Interviewer: The target is a glycosyltransferase from Micrococcaceae: MNERLDLSLLEALQASGTQLLVIGPRTERDLETGKRLDAFLAANNVSWLGKLPYSDMQAHLGSARVGLTPYRDTPFNRAAFPLKTLDYLASGLPVVATDLPSVRWLDTDLVSISTGPSQFVEQVKQILQADPHAYPPARYRDFAKRHTWDERAAQLIRNIEGISEHANHTH

The starting minibinder is: RRLYISLYYRDDDYFVLVENTETGSFEIAEFDDEESAKEFLEYLLRYLRRRYGKSGDFEVYEFFRER

All structures and changes in binding here are computed, not measured.

Can you tell me whether Tyr43Lys improves the binder's affinity?

Designer: Tyr43, on the binder's helix, rests against the target's Trp149 and Asp150. With lysine, predicted affinity drops, so the starting design remains the incumbent, our best so far. Lysine touches both residues and adds a salt bridge to Asp150, but in this setting the charge pair apparently cannot make up for the ring's broad packing surface.

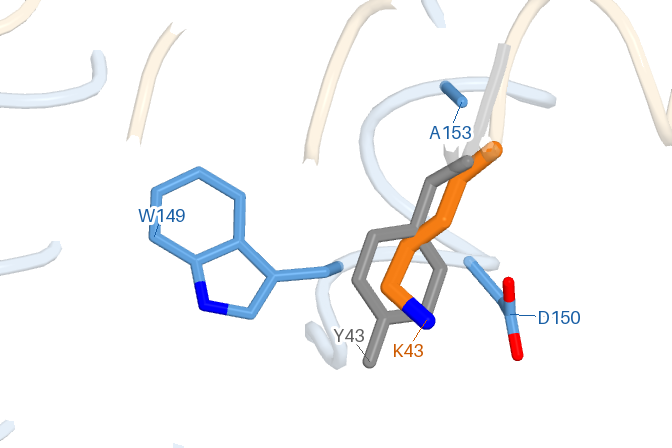
Tyr43Lys, with the old side chain in gray, the new one in orange, and the target's Trp149, Asp150 and Ala153 in blue. Throughout, dashed lines are the polar contacts of just the one model drawn; a bond that most other predictions lack is treated as absent in the text.

Interviewer: How would Arg51Lys change engagement with the target?

Designer: Arg51, further along the binder's helix, has no lasting target contact. Predicted engagement is about the same, and the incumbent stays. Lysine only grazes the target's Glu161, so exchanging these positive side chains probably alters little.

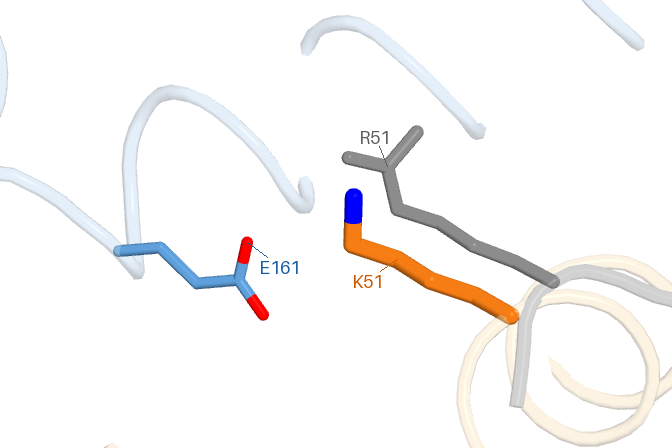
Arg51Lys beside the target's Glu161.

Interviewer: Could Phe40Met, Tyr43Phe and Leu48His together weaken the interaction?

Designer: All sit on the binder's helix. Phe40 lies against the target's Trp149, Arg152, Ala153 and Leu156, Tyr43 against its Trp149 and Asp150, and Leu48 against its Ile157. Yes, the modelled interaction weakens, and none is kept.

Met40 and Phe43 each reach only the target's Trp149 and Ala153, and His48 makes no stable contact. The binder's Glu39 picks up target Trp149, while its Tyr47 loses target Ala154. Thinner hydrophobic packing is a plausible cause, though no single substitution can be blamed.

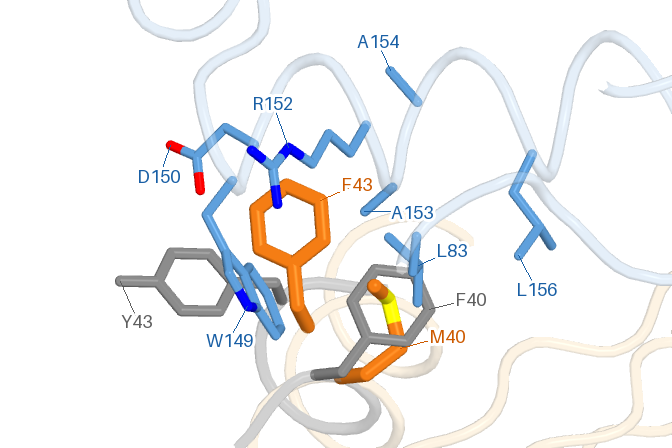
Phe40Met and Tyr43Phe, with target residues including Trp149, Asp150, Arg152, Ala153 and Leu156.

Interviewer: Does Asp32Glu improve affinity?

Designer: Asp32, in a binder loop, forms a salt bridge with the target's Lys84. Predicted affinity holds steady, so aspartate stays. The longer glutamate merely brushes the target's Lys51, Met57 and Lys84, which suggests that the original bridge contributes little.

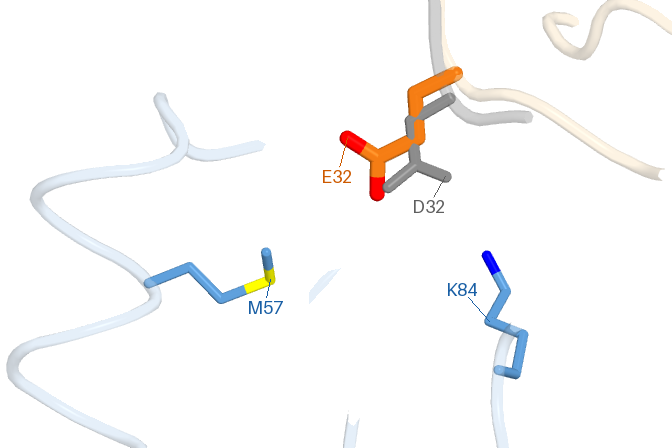
Asp32Glu near the target's Met57 and Lys84.

Interviewer: What would Phe26Val do to engagement?

Designer: Phe26, on the binder's third strand, leans on the target's Ala79. Valine strengthens predicted engagement, and this design becomes the incumbent. It makes only glancing contact with the target's Ala79 and Ile160, so the contacts don't explain the gain. Valine's branched side chain favors strand geometry, which may help the binder's nearby Ile28 form its backbone hydrogen bonds with target Ala79 and Phe81.

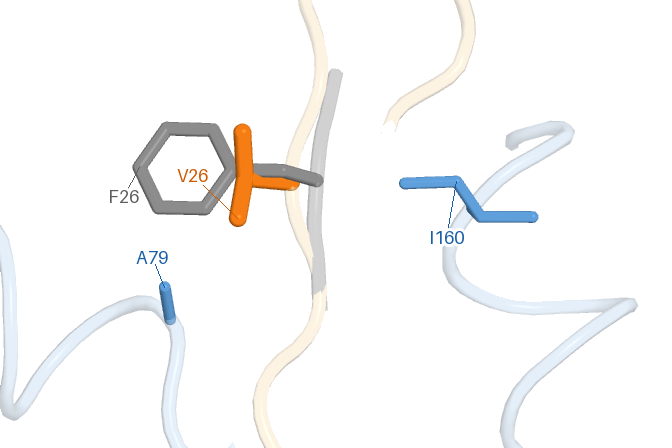
Phe26Val with the target's Ala79 and Ile160.

Interviewer: Could Tyr43Asp weaken the interaction?

Designer: The binder's Tyr43 still lies against the target's Trp149 and Asp150. Yes, the predicted interaction is far weaker, and tyrosine stays. Aspartate gives up that packing and puts a negative charge beside the target's Asp150. Repulsion would explain why it fares worse than lysine does.

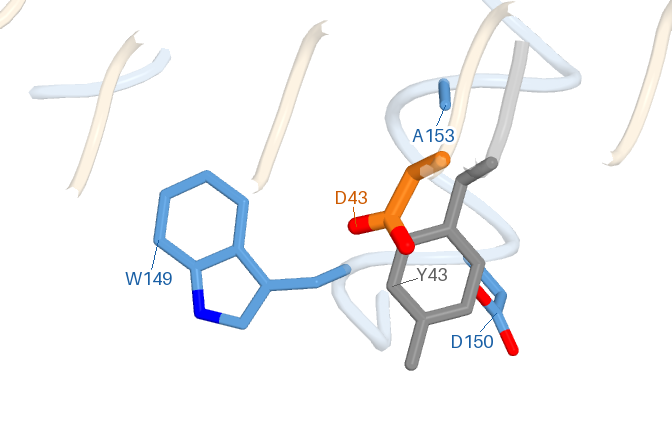
Tyr43Asp alongside the target's Trp149, Asp150 and Ala153.

Interviewer: Would Glu27Lys raise affinity?

Designer: Glu27, on the binder's third strand, lies across the target's Leu156, Asn159 and Ile160. No, computed affinity falls, and the incumbent stands. Lysine keeps the same neighbors, while the binder's Leu3 gains target Ile157 and its Leu44 loses target Leu156. These contacts offer no clear explanation, though a positive charge may sit poorly on this largely nonpolar patch.

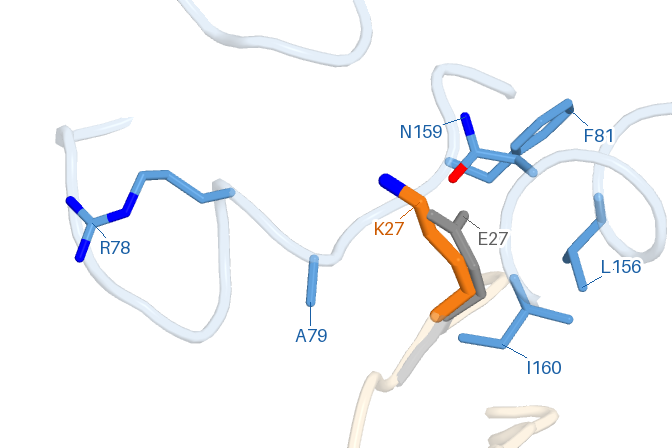
Glu27Lys among target residues including Leu156, Asn159 and Ile160.

Interviewer: How does engagement respond to Phe31Trp?

Designer: Phe31, at the end of the binder's third strand, nestles against the target's Leu83 and Trp149. Predicted engagement weakens sharply, so phenylalanine stays. The binder can no longer be placed reliably on the target, leaving no new contacts to read. Perhaps the double ring is too large for the space.

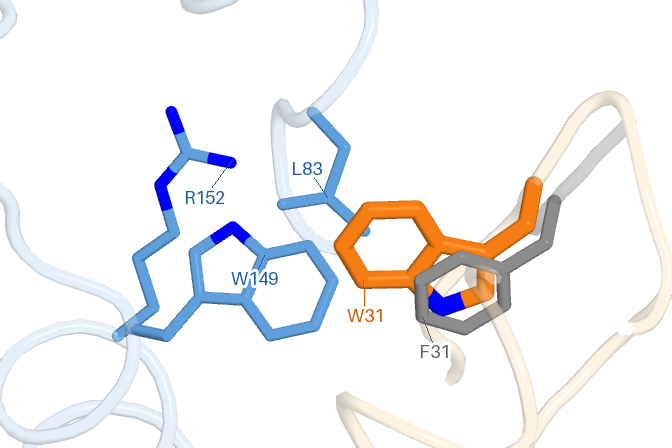
Phe31Trp with the target's Leu83, Trp149 and Arg152.

Interviewer: Might Val18Ser weaken the interaction?

Designer: Val18, on the binder's second strand, touches the target's Leu156 and Ile160. Yes, it is predicted to weaken it greatly, and the substitution is dropped. No trustworthy bound arrangement emerges. A small polar serine probably leaves a gap among hydrophobic side chains, and it may also destabilize the binder's sheet.

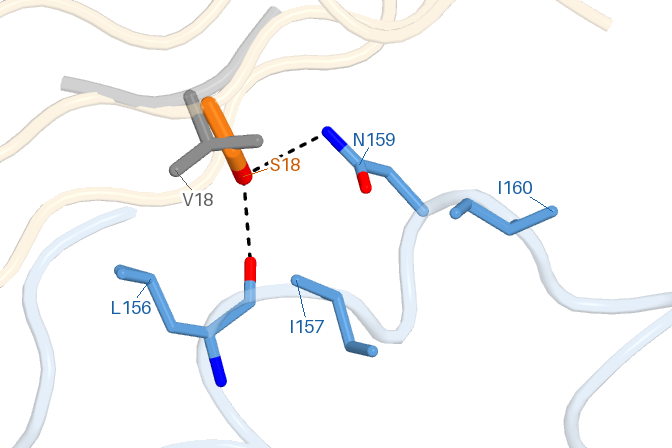
Val18Ser near the target's Leu156, Ile157, Asn159 and Ile160.

Interviewer: Can you tell me whether Val26Ala improves affinity?

Designer: The incumbent's Val26 only skims the target's Ala79 and Ile160. No, predicted affinity drops, so valine stays. Alanine skims the same residues, and the contacts don't distinguish them. Since valine beats both a larger and a smaller residue, its intermediate size or its preference for strands may be what matters.

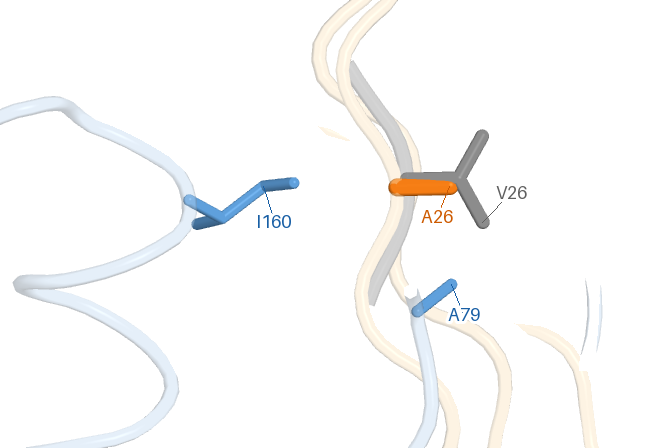
Val26Ala beside the target's Ala79 and Ile160.

Interviewer: How would Glu27Gln change engagement?

Designer: The binder's Glu27 rests on the target's Leu156, Asn159 and Ile160. Glutamine strengthens modelled engagement and joins Val26 in the new incumbent. It preserves the packing and adds hydrogen bonds to the target's Asn159 and the backbone of its Ala79. The likely advantage is a neutral amide that both donates and accepts hydrogen bonds, without the cost of burying glutamate's or lysine's charge.

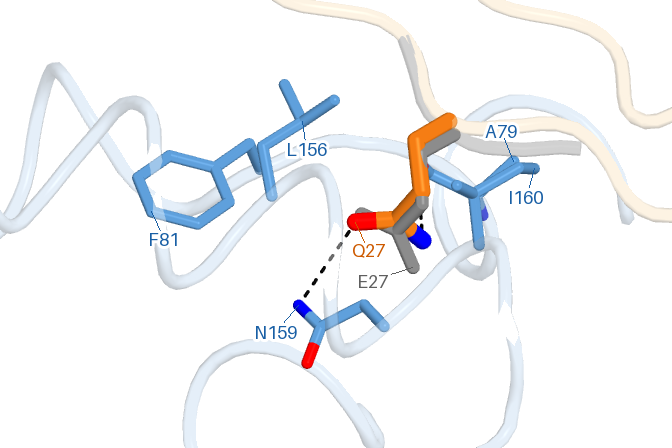
Glu27Gln with the target's Ala79, Phe81, Leu156, Asn159 and Ile160.

Interviewer: Could Arg1Met weaken the interaction?

Designer: Arg1, at the binder's amino terminus, touches the target's Glu161. Weakening is unlikely, as the predicted interaction stays similar, and the incumbent is unchanged. Methionine keeps that contact, so the charge seems dispensable. Hydrogen bonds from the binder's Asn20 and Gln27 to the target's backbone at Ile160 and Ala79 disappear, which cautions against crediting glutamine's gain to its backbone bond alone.

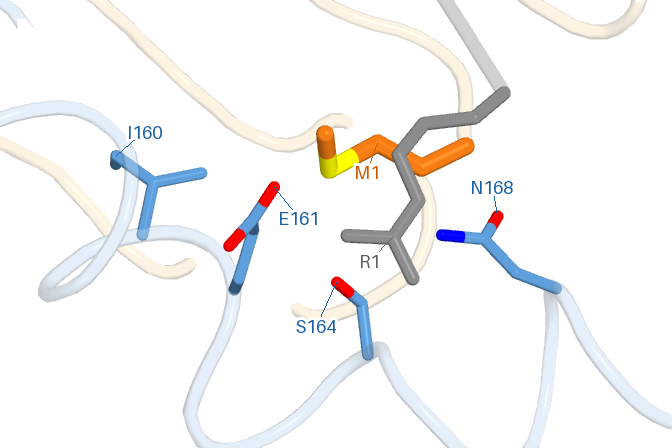
Arg1Met near target residues including Ile160 and Glu161.

Interviewer: Does Phe40Tyr improve affinity?

Designer: On the binder's helix, Phe40 fits among the target's Trp149, Arg152, Ala153 and Leu156. No, predicted affinity falls steeply, and phenylalanine stays. The complex is too uncertain to assign contacts. Tyrosine adds only a hydroxyl, which might clash or be buried without a hydrogen-bonding partner.

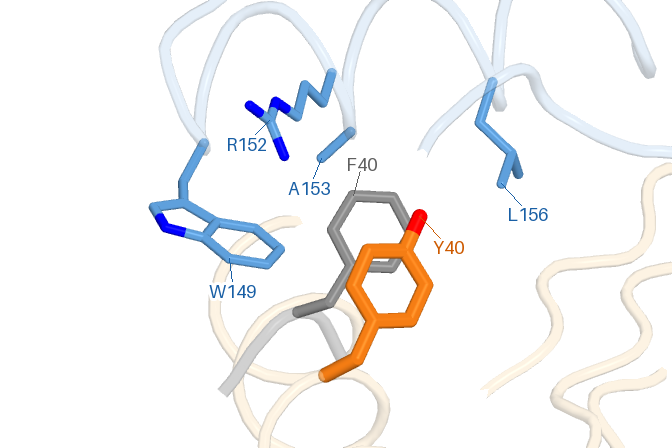
Phe40Tyr among the target's Trp149, Arg152, Ala153 and Leu156.

Interviewer: How would Arg1Met, Ser25Leu and Glu39Phe together change engagement?

Designer: The binder's Arg1 touches target Glu161, its third-strand Ser25 touches target Ile160, and its helical Glu39 has no consistent target contact. Predicted engagement strengthens, and all three enter the incumbent.

Met1 and Leu25 keep their predecessors' partners, while Phe39 lightly brushes the target's Trp149. Leucine may suit the nonpolar isoleucine better than serine does, and phenylalanine may help shelter the tryptophan. Arg1Met alone makes little difference, which points toward the other two, but their contributions cannot be separated.

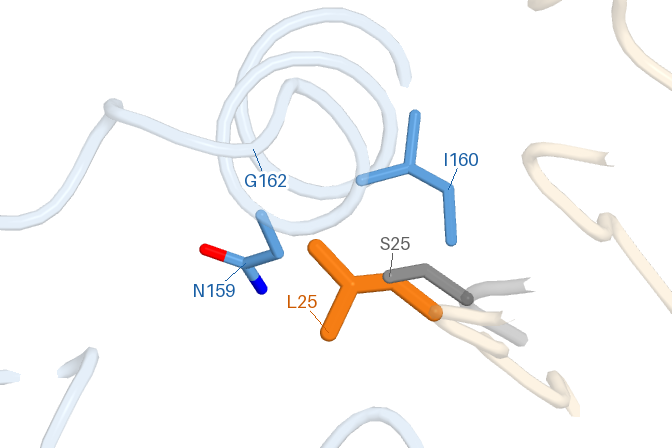
Ser25Leu with the target's Asn159, Ile160 and Gly162.

Interviewer: Could Phe40Trp weaken the interaction?

Designer: The binder's Phe40 still contacts the target's Trp149, Arg152, Ala153 and Leu156. Yes, the computed interaction weakens, so the incumbent holds. Tryptophan keeps those partners except Leu156. The binder's Val26, Phe31 and Leu44 also lose target Ala79, Trp149 and Leu156, respectively.

New hydrogen bonds link binder Thr23 to the backbone of target Ile160, and binder Tyr43 to the side chain and backbone of target Asp150. The bulkier ring seems to shift the interface, costing more in packing than those bonds repay.

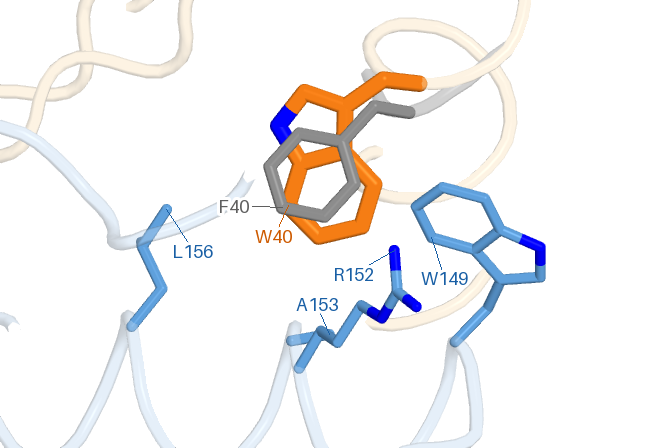
Phe40Trp beside the target's Trp149, Arg152, Ala153 and Leu156.

Interviewer: Would combining Asp12Trp, Gln27Tyr and Phe40Tyr improve affinity?

Designer: Asp12, in a binder loop, touches the target's Pro25 and forms a salt bridge with its Lys51. The binder's Gln27 contacts target Trp105, Leu156, Asn159 and Ile160, with hydrogen bonds to Asn159 and the Ala79 backbone. Its Phe40 occupies the site between target Trp149 and Leu156.

No, predicted affinity drops drastically, and none is kept. There is no dependable placement of the binder. Phe40Tyr is very damaging alone and could account for this, so we learn little about the other two.

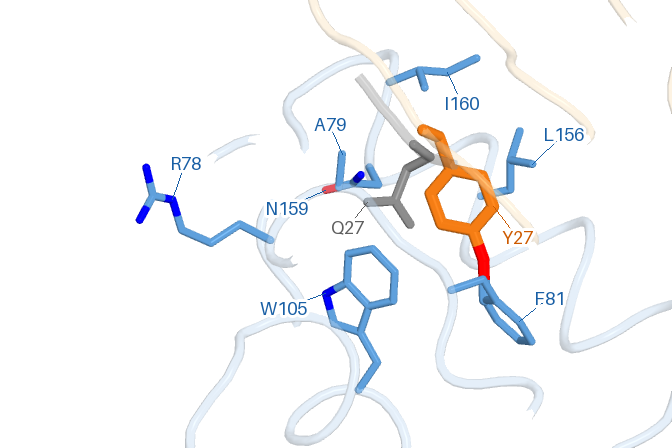
Gln27Tyr among target residues including Ala79, Trp105, Leu156, Asn159 and Ile160.

Interviewer: How would Tyr43Lys change engagement in the present incumbent?

Designer: The binder's Tyr43 again rests on the target's Trp149 and Asp150. This time predicted engagement is about unchanged, and tyrosine stays. Lysine touches and forms a salt bridge with target Asp150 but loses Trp149, while the binder's Arg46 loses its own bridge to Asp150.

The same substitution hurts the starting design, so its cost appears to depend on its surroundings. Perhaps the binder's Phe39, a helical turn away, now makes the tyrosine ring less necessary, though no design isolates that.

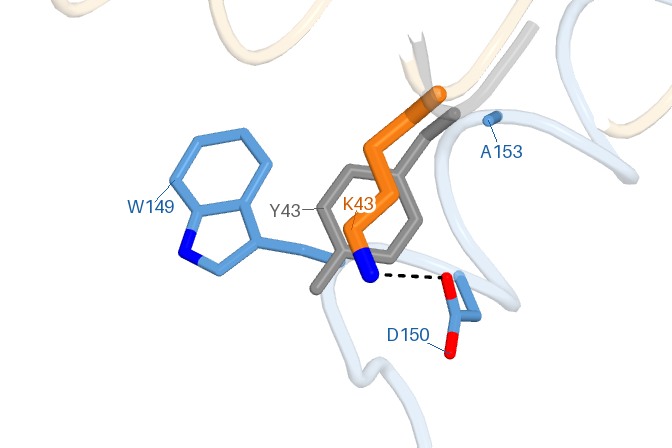
Tyr43Lys with the target's Trp149, Asp150 and Ala153.

Interviewer: Which design comes out best overall?

Designer: The one carrying Arg1Met, Ser25Leu, Phe26Val, Glu27Gln and Glu39Phe. It is predicted to bind far better than the start, with a confidently modelled interface.

Its sequence is: MRLYISLYYRDDDYFVLVENTETGLVQIAEFDDEESAKFFLEYLLRYLRRRYGKSGDFEVYEFFRER

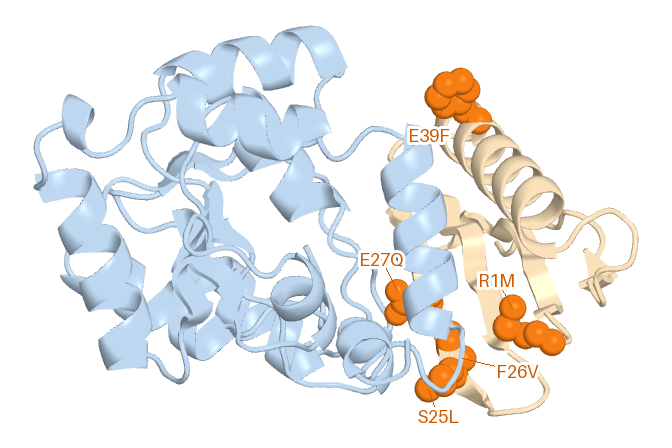
The whole final complex, with the target in pale blue, the binder in pale orange, and side chains that differ from the start as orange spheres.

Interviewer: What does this target want from a binder?

Designer: The predictions favor closely fitted hydrophobic side chains along the target helix from Trp149 to Ile160. On the binder, that means phenylalanine at 31 and 40 and valine at 18, with Leu44, Tyr47 and Leu48 extending the contact. Tyrosine is the safest of the residues tried at 43, and Leu25 and Phe39 are favored as a set with Met1.

On the binder's third strand, where Ile28 pairs with the target's backbone at Ala79 and Phe81, the predictions prefer a compact, branched valine at 26 and a neutral, hydrogen-bonding glutamine at 27. Swaps that preserve charge at binder positions 32 and 51 matter little.

They disfavor tryptophan at binder position 31, tyrosine or tryptophan at 40, serine at 18, a charge at 27, and a negative charge at 43 beside the target's Asp150. Packing is worth preserving first, because an added salt bridge or hydrogen bond brings no predicted gain here when it comes at the expense of that fit.